The target was a transcriptional regulator of the Spx/MgsR family from Alkalimonas.

Target sequence: MITLYGIPNCDTIKKARRWLEQQQEPYQFIDYREQPLGKEQLQAAIEELGYDKVLNNRSTTYRQLPATDKDKLNSSKALQLLLQHPTLIKRPLLHCSLGYRVGFSEASYQQLLEQLA

Starting antibody Fv, numbered sequentially along each chain: VH: EVQLVESGGGLVQPGGSLRLSCAASGFTFSDYDMNWVRQAPGKGLEWVGEILSEIEGYTTHYAESVKGRFTISRDDSKNSLYLQMNSLKTEDTAVYYCAREGYNSWGSDGPENEQMPWGQGTTVTVSS VL: DIVMTQTPLSLSVTPGQPASISCKSSQSLVDSFGYTYLNWVLQKPGQSPQRLIYEASKRVSGVPDRFSGSGSGTDFTLKISRVEAEDVGVYYCMQDKPPWTFGQGTKLEIK

This is the structural model for those sequences.
């Protein structure tokens, strides 16, 4: 079972969902404004991918954070930031039996489906 | 292709008002924070303010020189950004550009989302 | 606000010769991920600004490889290895941590 987390109106989310539907791949979509990711879910994603993959450091929200929040960043600080500011989570966040993935590309999703088969 | 087109500039008396528009196309407008930047005649570039995407609550921020007089808004259903300018002063005379943030608010989508597109500008002249 | 200081403010260059523009910021523009908030923007005569370099050293797609950016922390440099006639205009360094701030600009002219 593939689960996508994100915001439904986001362009990257629309592309990922359209691609999965075109492959006739079943998936569940969760809008994390309605069902927020919990501490355990985020911690697991960070442990697997690294906080540098999960945290969107390019967003205006991140750039406006106080320097003390961003100085000497580590997995624990990143987790706290993501819990306080869910919009910093890179989208889409995918979870399946093979673990977590962030972002969308047709190549990466094609490789994932091949590994799931 | 990504395009930003400003309109609504013109000649106005001090104390007057104008409303500028910026029409966006070629990208998912609702994913991006948007900015206004101005350039007085013969001068450099000056940031006027920003409006963030829907997920960020459409939060606005303004340069101190325009705070309380200018209001930024957007209508994502029309792919449009607006600048309402009230109590205009002669020092507000400038070319006004809209500019898209280089990265979307949700995360990187690829190289084209790292472009920081600017419009062609619209001229505001505040003079008696 | 982060103050951006450019030198020189004016540069007159013979075609085919190199050019170099310096930008200094009042605060570090580099974060713990190595992301750098520094951009170089060119405004050609009669045109709107266009970004050439982002993250201090990355060229925007379509920008010629004669343009290169370098630097870290508070000191940044834009270099043009061989200036061409189409390169005339005003070059701004710009940091994109809101509120955006710009250098004063460097006017590049052909001698």
């Amino acid at each position: 079972m593939i689960t996508l987390y994100g915001i439904p109106n986001c362009d990257t989310i629309k592309k990922a969902r359209r691609w999965l539907e075109q492959q006739q791949e079943p998936y569940q979509f969760i809008d994390y404004r309605e069902q927020p990711l919990g501490k355990e879910q985020l911690q697991a994603a960070i442990e697997e991918l690294g906080y540098d993959k999960v945290l969107n450091n390019r967003s205006t929200t991140y750039r406006q954070l106080p320097a003390t929040d961003k100085d000497k960043l580590n997995s624990s600080k990143a987790l706290q930031l993501l819990l306080q500011h869910p919009t910093l989570i890179k989208r889409p966040l995918l979870h399946c039996s093979l673990g977590y993935r962030v972002g969308f590309s047709e190549a990466s999703y094609q490789q994932l489906l091949e590994q799931l088969a | 292709e990504v395009q930003l087109v400003e309109s609504g500039g013109g000649l106005v008396q001090p104390g007057g008002s104008l409303r500028l528009s910026c029409a966006a196309s070629g990208f998912t407008f609702s994913d991006y924070d948007m900015n206004w930047v101005r350039q007085a005649p013969g001068k450099g570039l000056e940031w006027v303010g920003e409006i963030l995407s829907e997920i960020e609550g459409y939060t606005t921020h303004y340069a101190e020189s325009v705070k309380g007089r200018f209001t930024i808004s957007r209508d994502d259903s029309k792919n449009s950004l607006y600048l309402q300018m009230n109590s205009l002063k002669t020092e507000d005379t400038a070319v006004y550009y809209c500019a898209r943030e280089g990265y979307n608010s949700w995360g990187s989508d690829g190289p084209e989302n790292e472009q920081m597109p600017w419009g062609q500008g619209t001229t505001v002249t505040v003079s008696s | 606000d982060i103050v951006m200081t450019q030198t020189p403010l004016s540069l007159s260059v013979t075609p085919g010769q190199p050019a170099s523009i310096s930008c200094k910021s009042s605060q570090s523009l580099v974060d713990s991920f190595g992301y750098t908030y520094l951009n170089w923007v060119l405004q050609k005569p009669g045109q709107s600004p266009q970004r050439l370099i982002y993250e201090a050293s990355k060229r925007v797609s379509g920008v010629p490889d004669r343009f290169s950016g370098s630097g870290s922390g508070t000191d940044f440099t834009l270099k043009i290895s061989r200036v061409e006639a189409e390169d005339v205009g005003v070059y701004y360094c710009m940091q994109d941590k809101p509120p955006w701030t710009f250098g004063q600009g460097t006017k590049l002219e052909i001698k």

All structures and outcomes were computer predictions, not measurements from an assay.

## Variant 1: heavy p.Glu56Ser

Heavy p.Glu56Ser, in CDR-H2, scored below the starting design, which remained the reference. The glutamate had hydrogen-bonded to target Thr61 and Thr87 and rested against the latter. Serine was probably too short to bridge the two hydroxyls, but the variant could not be modelled reliably enough to assign new contacts.

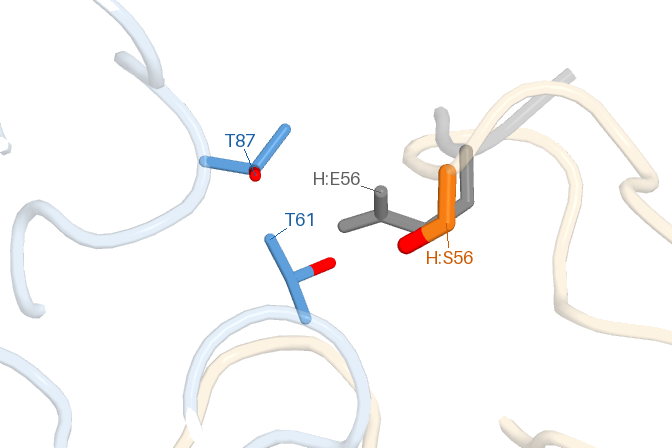
Heavy p.Glu56Ser with target Thr61 and Thr87, showing the old side chain in gray, the new one in orange and target residues in blue. Each close-up shows one of several predicted models, with close polar atoms joined by dashes; the text goes by what most predictions agree on, which may be fewer bonds.

## Variant 2: light p.Asp96Leu

Computed binding went up with light p.Asp96Leu, which became the reference. This CDR-L3 position lost its salt bridge to target Arg63 but kept its backbone hydrogen bond there. Light Asp31 and Tyr37 gained hydrogen bonds to target Asn57, and light Lys97 no longer lay near the like-charged target Lys70. These surrounding adjustments may have outweighed the lost ion pair.

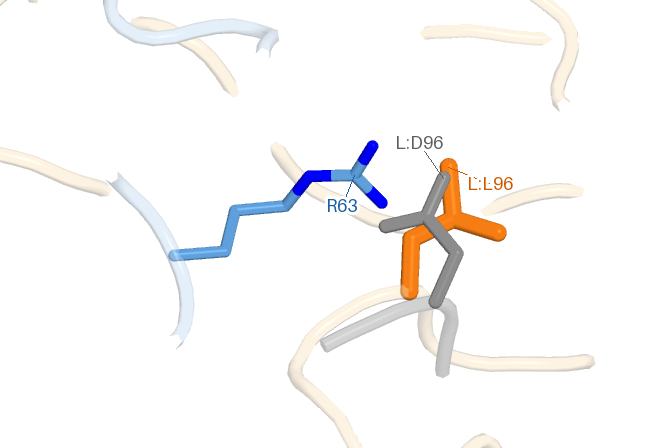
Light p.Asp96Leu beside target Arg63.

## Variant 3: light p.Ser32Trp

Light p.Ser32Trp was predicted to destabilize the complex and was dropped. The CDR-L1 serine had hydrogen-bonded to the backbone of target Lys70, whereas tryptophan bonded to target Tyr51 and lay against Lys72 and Leu73. The added surface apparently did not repay the loss of that backbone bond or the cost of accommodating a bulky ring.

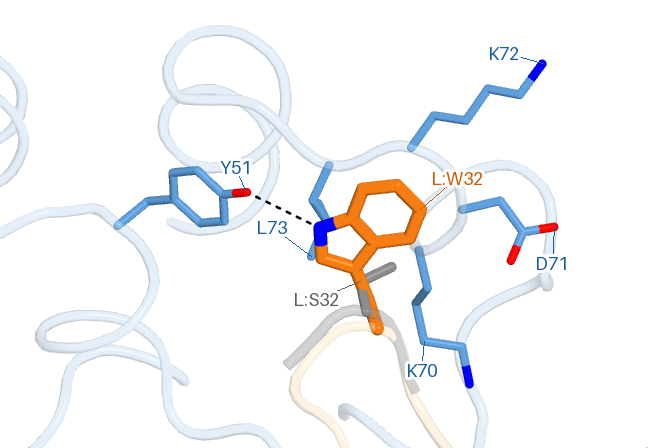
Light p.Ser32Trp with target Tyr51 and Lys70 through Leu73.

## Variant 4: light p.Pro99Tyr

Light p.Pro99Tyr came out ahead in the prediction and was carried forward. Proline had made no consistent target contact from this CDR-L3 position, while tyrosine reached target Gln64, plausibly offering it a broad, flat packing surface. Elsewhere, heavy Asp109 gained a salt bridge to target Arg58, and heavy His61 lost its hydrogen bond to target Gln64.

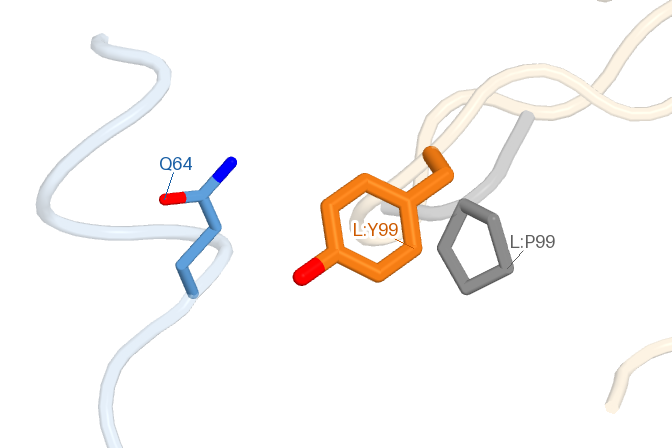
Light p.Pro99Tyr beside target Gln64.

## Variant 5: light p.Phe33Ser

With light p.Phe33Ser, computed binding went down, so phenylalanine stayed. Its ring, in CDR-L1, had nestled among target Tyr51, Asp52, Leu55, Asn57, Tyr62 and Leu73. Serine contacted only Asn57, forming a hydrogen bond while light Asp31 lost its own to that residue. The small polar side chain probably left a largely hydrophobic patch uncovered.

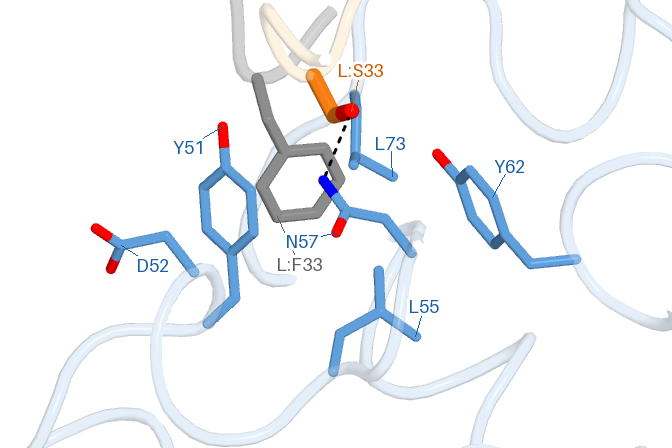
Light p.Phe33Ser with target Tyr51, Asp52, Leu55, Asn57, Tyr62 and Leu73.

## Variant 6: heavy p.Trp106Gln

Heavy p.Trp106Gln scored about level with the reference and was not adopted. In CDR-H3, glutamine preserved the tryptophan's packing against target Cys10, Thr12 and Arg91 and the main-chain hydrogen bond with Arg91. It lost contact with target Asp11 but bonded to the side chain and backbone of Thr12, which may have compensated for the missing ring.

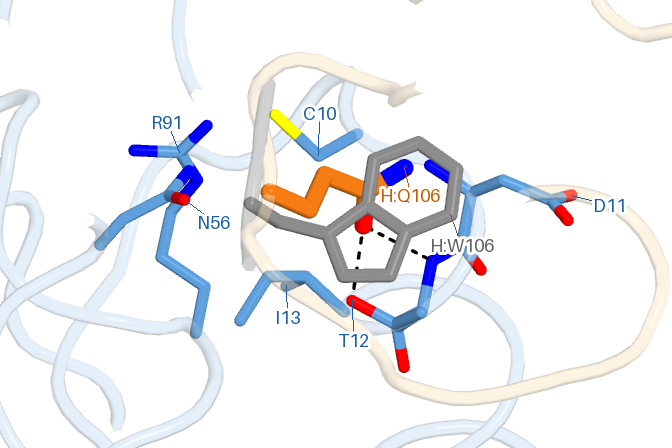
Heavy p.Trp106Gln with target Cys10 through Ile13, Asn56 and Arg91.

## Variant 7: light p.Tyr35Glu/p.Tyr99Gln

Light p.Tyr35Glu/p.Tyr99Gln came out far behind in the prediction, and neither change was kept. Light Tyr35, in CDR-L1, had packed against target Asn57 and Arg58 and hydrogen-bonded to the latter; glutamate offered only a salt bridge to Arg58. Light Gln99 scarcely reached target Gln64, and heavy Glu56 lost its contacts with target Thr87. Reduced packing at both sites was a plausible cause, but their shares could not be separated.

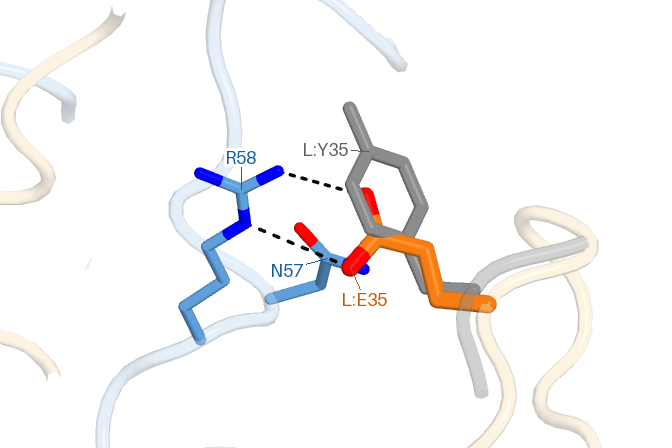
Light p.Tyr35Glu with target Asn57 and Arg58.

## Variant 8: heavy p.Glu101Tyr

Heavy p.Glu101Tyr scored below the reference and was set aside. The CDR-H3 glutamate had formed a salt bridge with target Arg63. Tyrosine packed against and hydrogen-bonded to that arginine, and also bonded to the backbone of target Arg58. A complementary charge seemed to matter more here than additional neutral contacts.

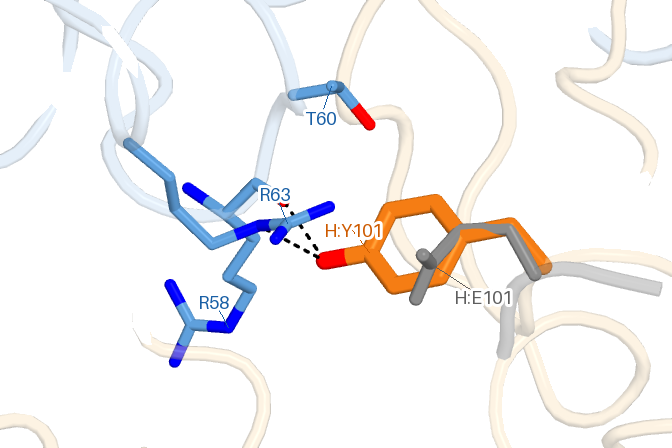
Heavy p.Glu101Tyr with target Arg58, Thr60 and Arg63.

## Variant 9: heavy p.Asp109Tyr

Computed binding went down with heavy p.Asp109Tyr, leaving the reference unchanged. Aspartate at this CDR-H3 position had paired with target Arg58, whereas tyrosine only grazed target Arg58 and Lys90. The change appeared to sacrifice a salt bridge for little packing in return.

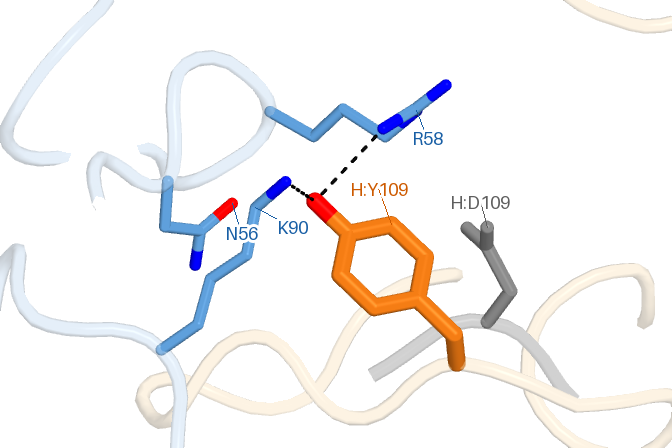
Heavy p.Asp109Tyr with target Asn56, Arg58 and Lys90.

## Variant 10: light p.Tyr37Phe

Light p.Tyr37Phe was predicted to stabilize the complex and entered the reference. Removing the hydroxyl cost this CDR-L1 residue its hydrogen bond to the backbone of target Asn57, but the ring now lay against target Arg58 as well as Arg63. It may have fitted better along the two long arginine side chains. Light Ser32 also switched its hydrogen bond from the backbone of target Lys70 to target Tyr62.

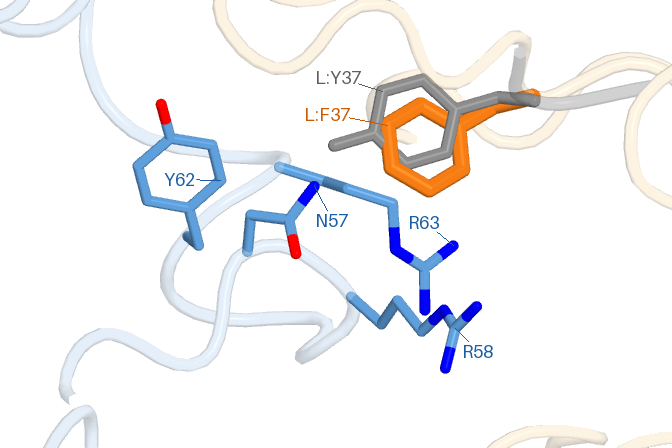
Light p.Tyr37Phe with target Asn57, Arg58, Tyr62 and Arg63.

## Variant 11: heavy p.Glu54Phe

Heavy p.Glu54Phe came out behind in the prediction and was discarded. A salt bridge from CDR-H2 to target Arg33 gave way to packing against target Ile7 and Asn9. As at heavy positions 101 and 109, an aromatic ring seemed a poor substitute for an acid paired with arginine.

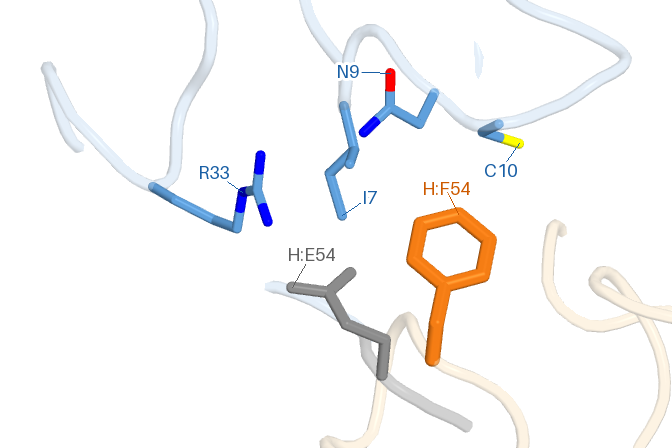
Heavy p.Glu54Phe with target Ile7, Asn9, Cys10 and Arg33.

## Variant 12: heavy p.Tyr103Trp

Heavy p.Tyr103Trp scored far below the reference, and tyrosine was retained in CDR-H3. Tryptophan kept the packing against target Arg58 and extended it to Arg63, which gained contact with light Pro98 and lost packing with light Leu96. The larger ring may have crowded this region, but the contacts did not explain the size of the drop.

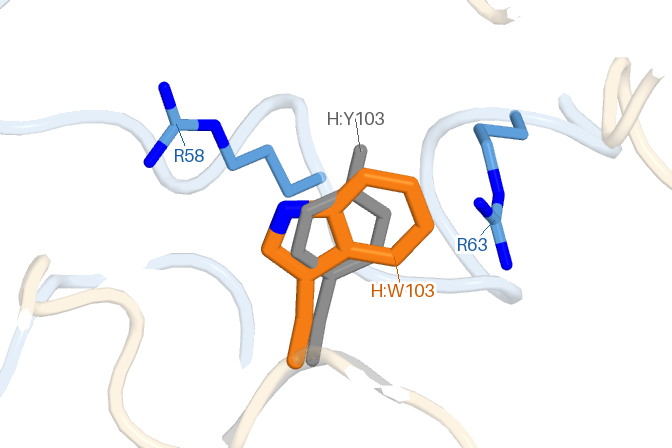
Heavy p.Tyr103Trp with target Arg58 and Arg63.

## Variant 13: heavy p.Glu101Asp/light p.Tyr35Thr

Computed binding went up with heavy p.Glu101Asp/light p.Tyr35Thr, and both changes were carried forward. The shorter acid at heavy position 101 preserved the salt bridge to target Arg63. Light Thr35 replaced the tyrosine's packing against target Asn57 and Arg58 with a hydrogen bond to Asn57. Among other shifts, light Phe33 gained contact with target Tyr62, and heavy Asp109 lost its salt bridge to target Arg58. This comparison alone could not assign the gain to either change.

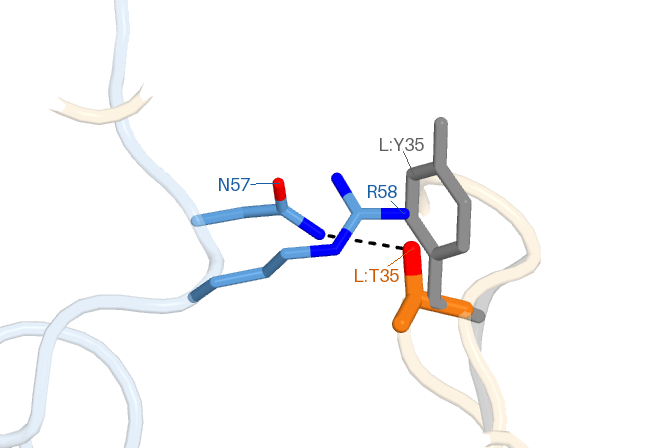
Light p.Tyr35Thr with target Asn57 and Arg58.

## Variant 14: light p.Thr35Tyr

The reversion light p.Thr35Tyr was predicted to destabilize the complex, so threonine stayed. Tyrosine packed against target Asn57 instead of hydrogen-bonding to it. The salt bridge from heavy Asp109 to target Arg58 returned, but heavy Thr28 lost its contacts with target Asp11. With heavy Asp101 held constant, the result supported a contribution from threonine itself, perhaps through its short-range hydrogen bond.

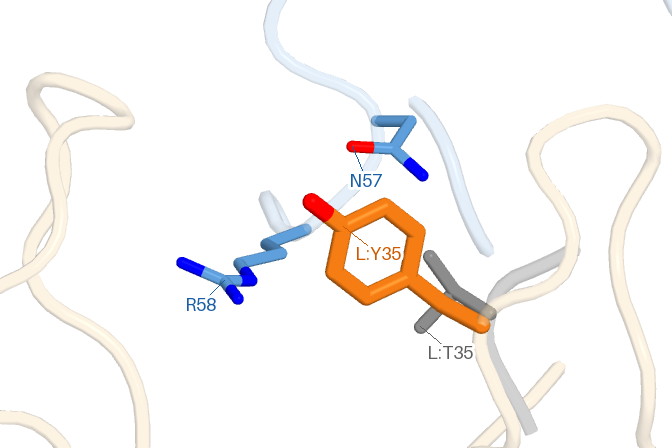
Light p.Thr35Tyr with target Asn57 and Arg58.

## Variant 15: heavy p.Asp109Ile

Heavy p.Asp109Ile left computed binding essentially unchanged and was not adopted. In this reference the aspartate only brushed target Arg58, and isoleucine packed against it. Unlike in variant 9, there was no salt bridge to lose, which may explain the tolerance, although the substituted side chain also differed.

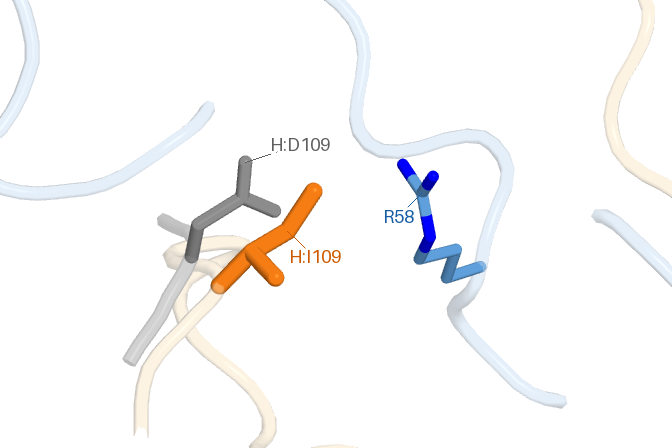
Heavy p.Asp109Ile beside target Arg58.

## Final design and target preferences

Variant 13 was the best design overall and scored far above the start, with a confidently predicted interface. It carried heavy p.Glu101Asp and light p.Tyr35Thr/p.Tyr37Phe/p.Asp96Leu/p.Pro99Tyr.

Final sequence: VH: EVQLVESGGGLVQPGGSLRLSCAASGFTFSDYDMNWVRQAPGKGLEWVGEILSEIEGYTTHYAESVKGRFTISRDDSKNSLYLQMNSLKTEDTAVYYCARDGYNSWGSDGPENEQMPWGQGTTVTVSS VL: DIVMTQTPLSLSVTPGQPASISCKSSQSLVDSFGTTFLNWVLQKPGQSPQRLIYEASKRVSGVPDRFSGSGSGTDFTLKISRVEAEDVGVYYCMQLKPYWTFGQGTKLEIK

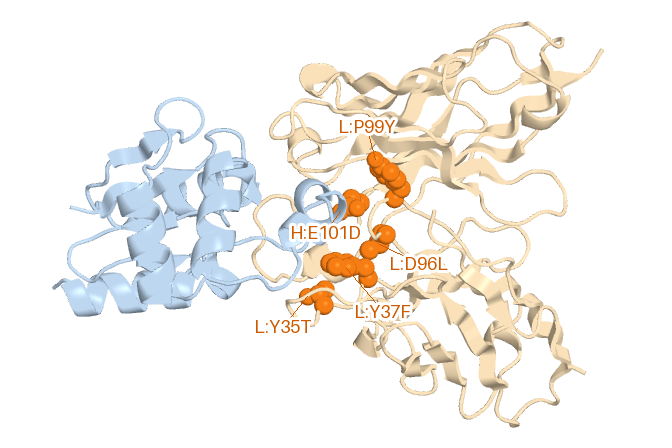
The whole final complex, with the target in pale blue, the binder in pale orange and side chains that differ from the start as orange spheres.

The predictions favored a binder that met the target's arginines with well-placed acids and rings of moderate size. Acids were preferred at heavy 54, facing target Arg33, and heavy 101, facing target Arg63, while heavy Tyr103 covered target Arg58 and light Phe37 lay against both Arg58 and Arg63. Not every salt bridge was worth keeping: leucine was preferred to aspartate at light 96.

Elsewhere, the predictions favored phenylalanine at light 33 for the patch around target Leu55 and Tyr62, and tyrosine at light 99 against target Gln64. They also favored glutamate at heavy 56, reaching target Thr61 and Thr87, and small hydroxyl-bearing residues at light 32 and 35. Heavy 106 accepted tryptophan or glutamine with its main-chain bond intact, and heavy 109 accepted isoleucine once its salt bridge was absent. The changes to avoid, by these predictions, were replacing arginine-paired acids with aromatics, shortening light Phe33 or heavy Glu56 to serine, and placing tryptophan at light 32 or, especially, heavy 103.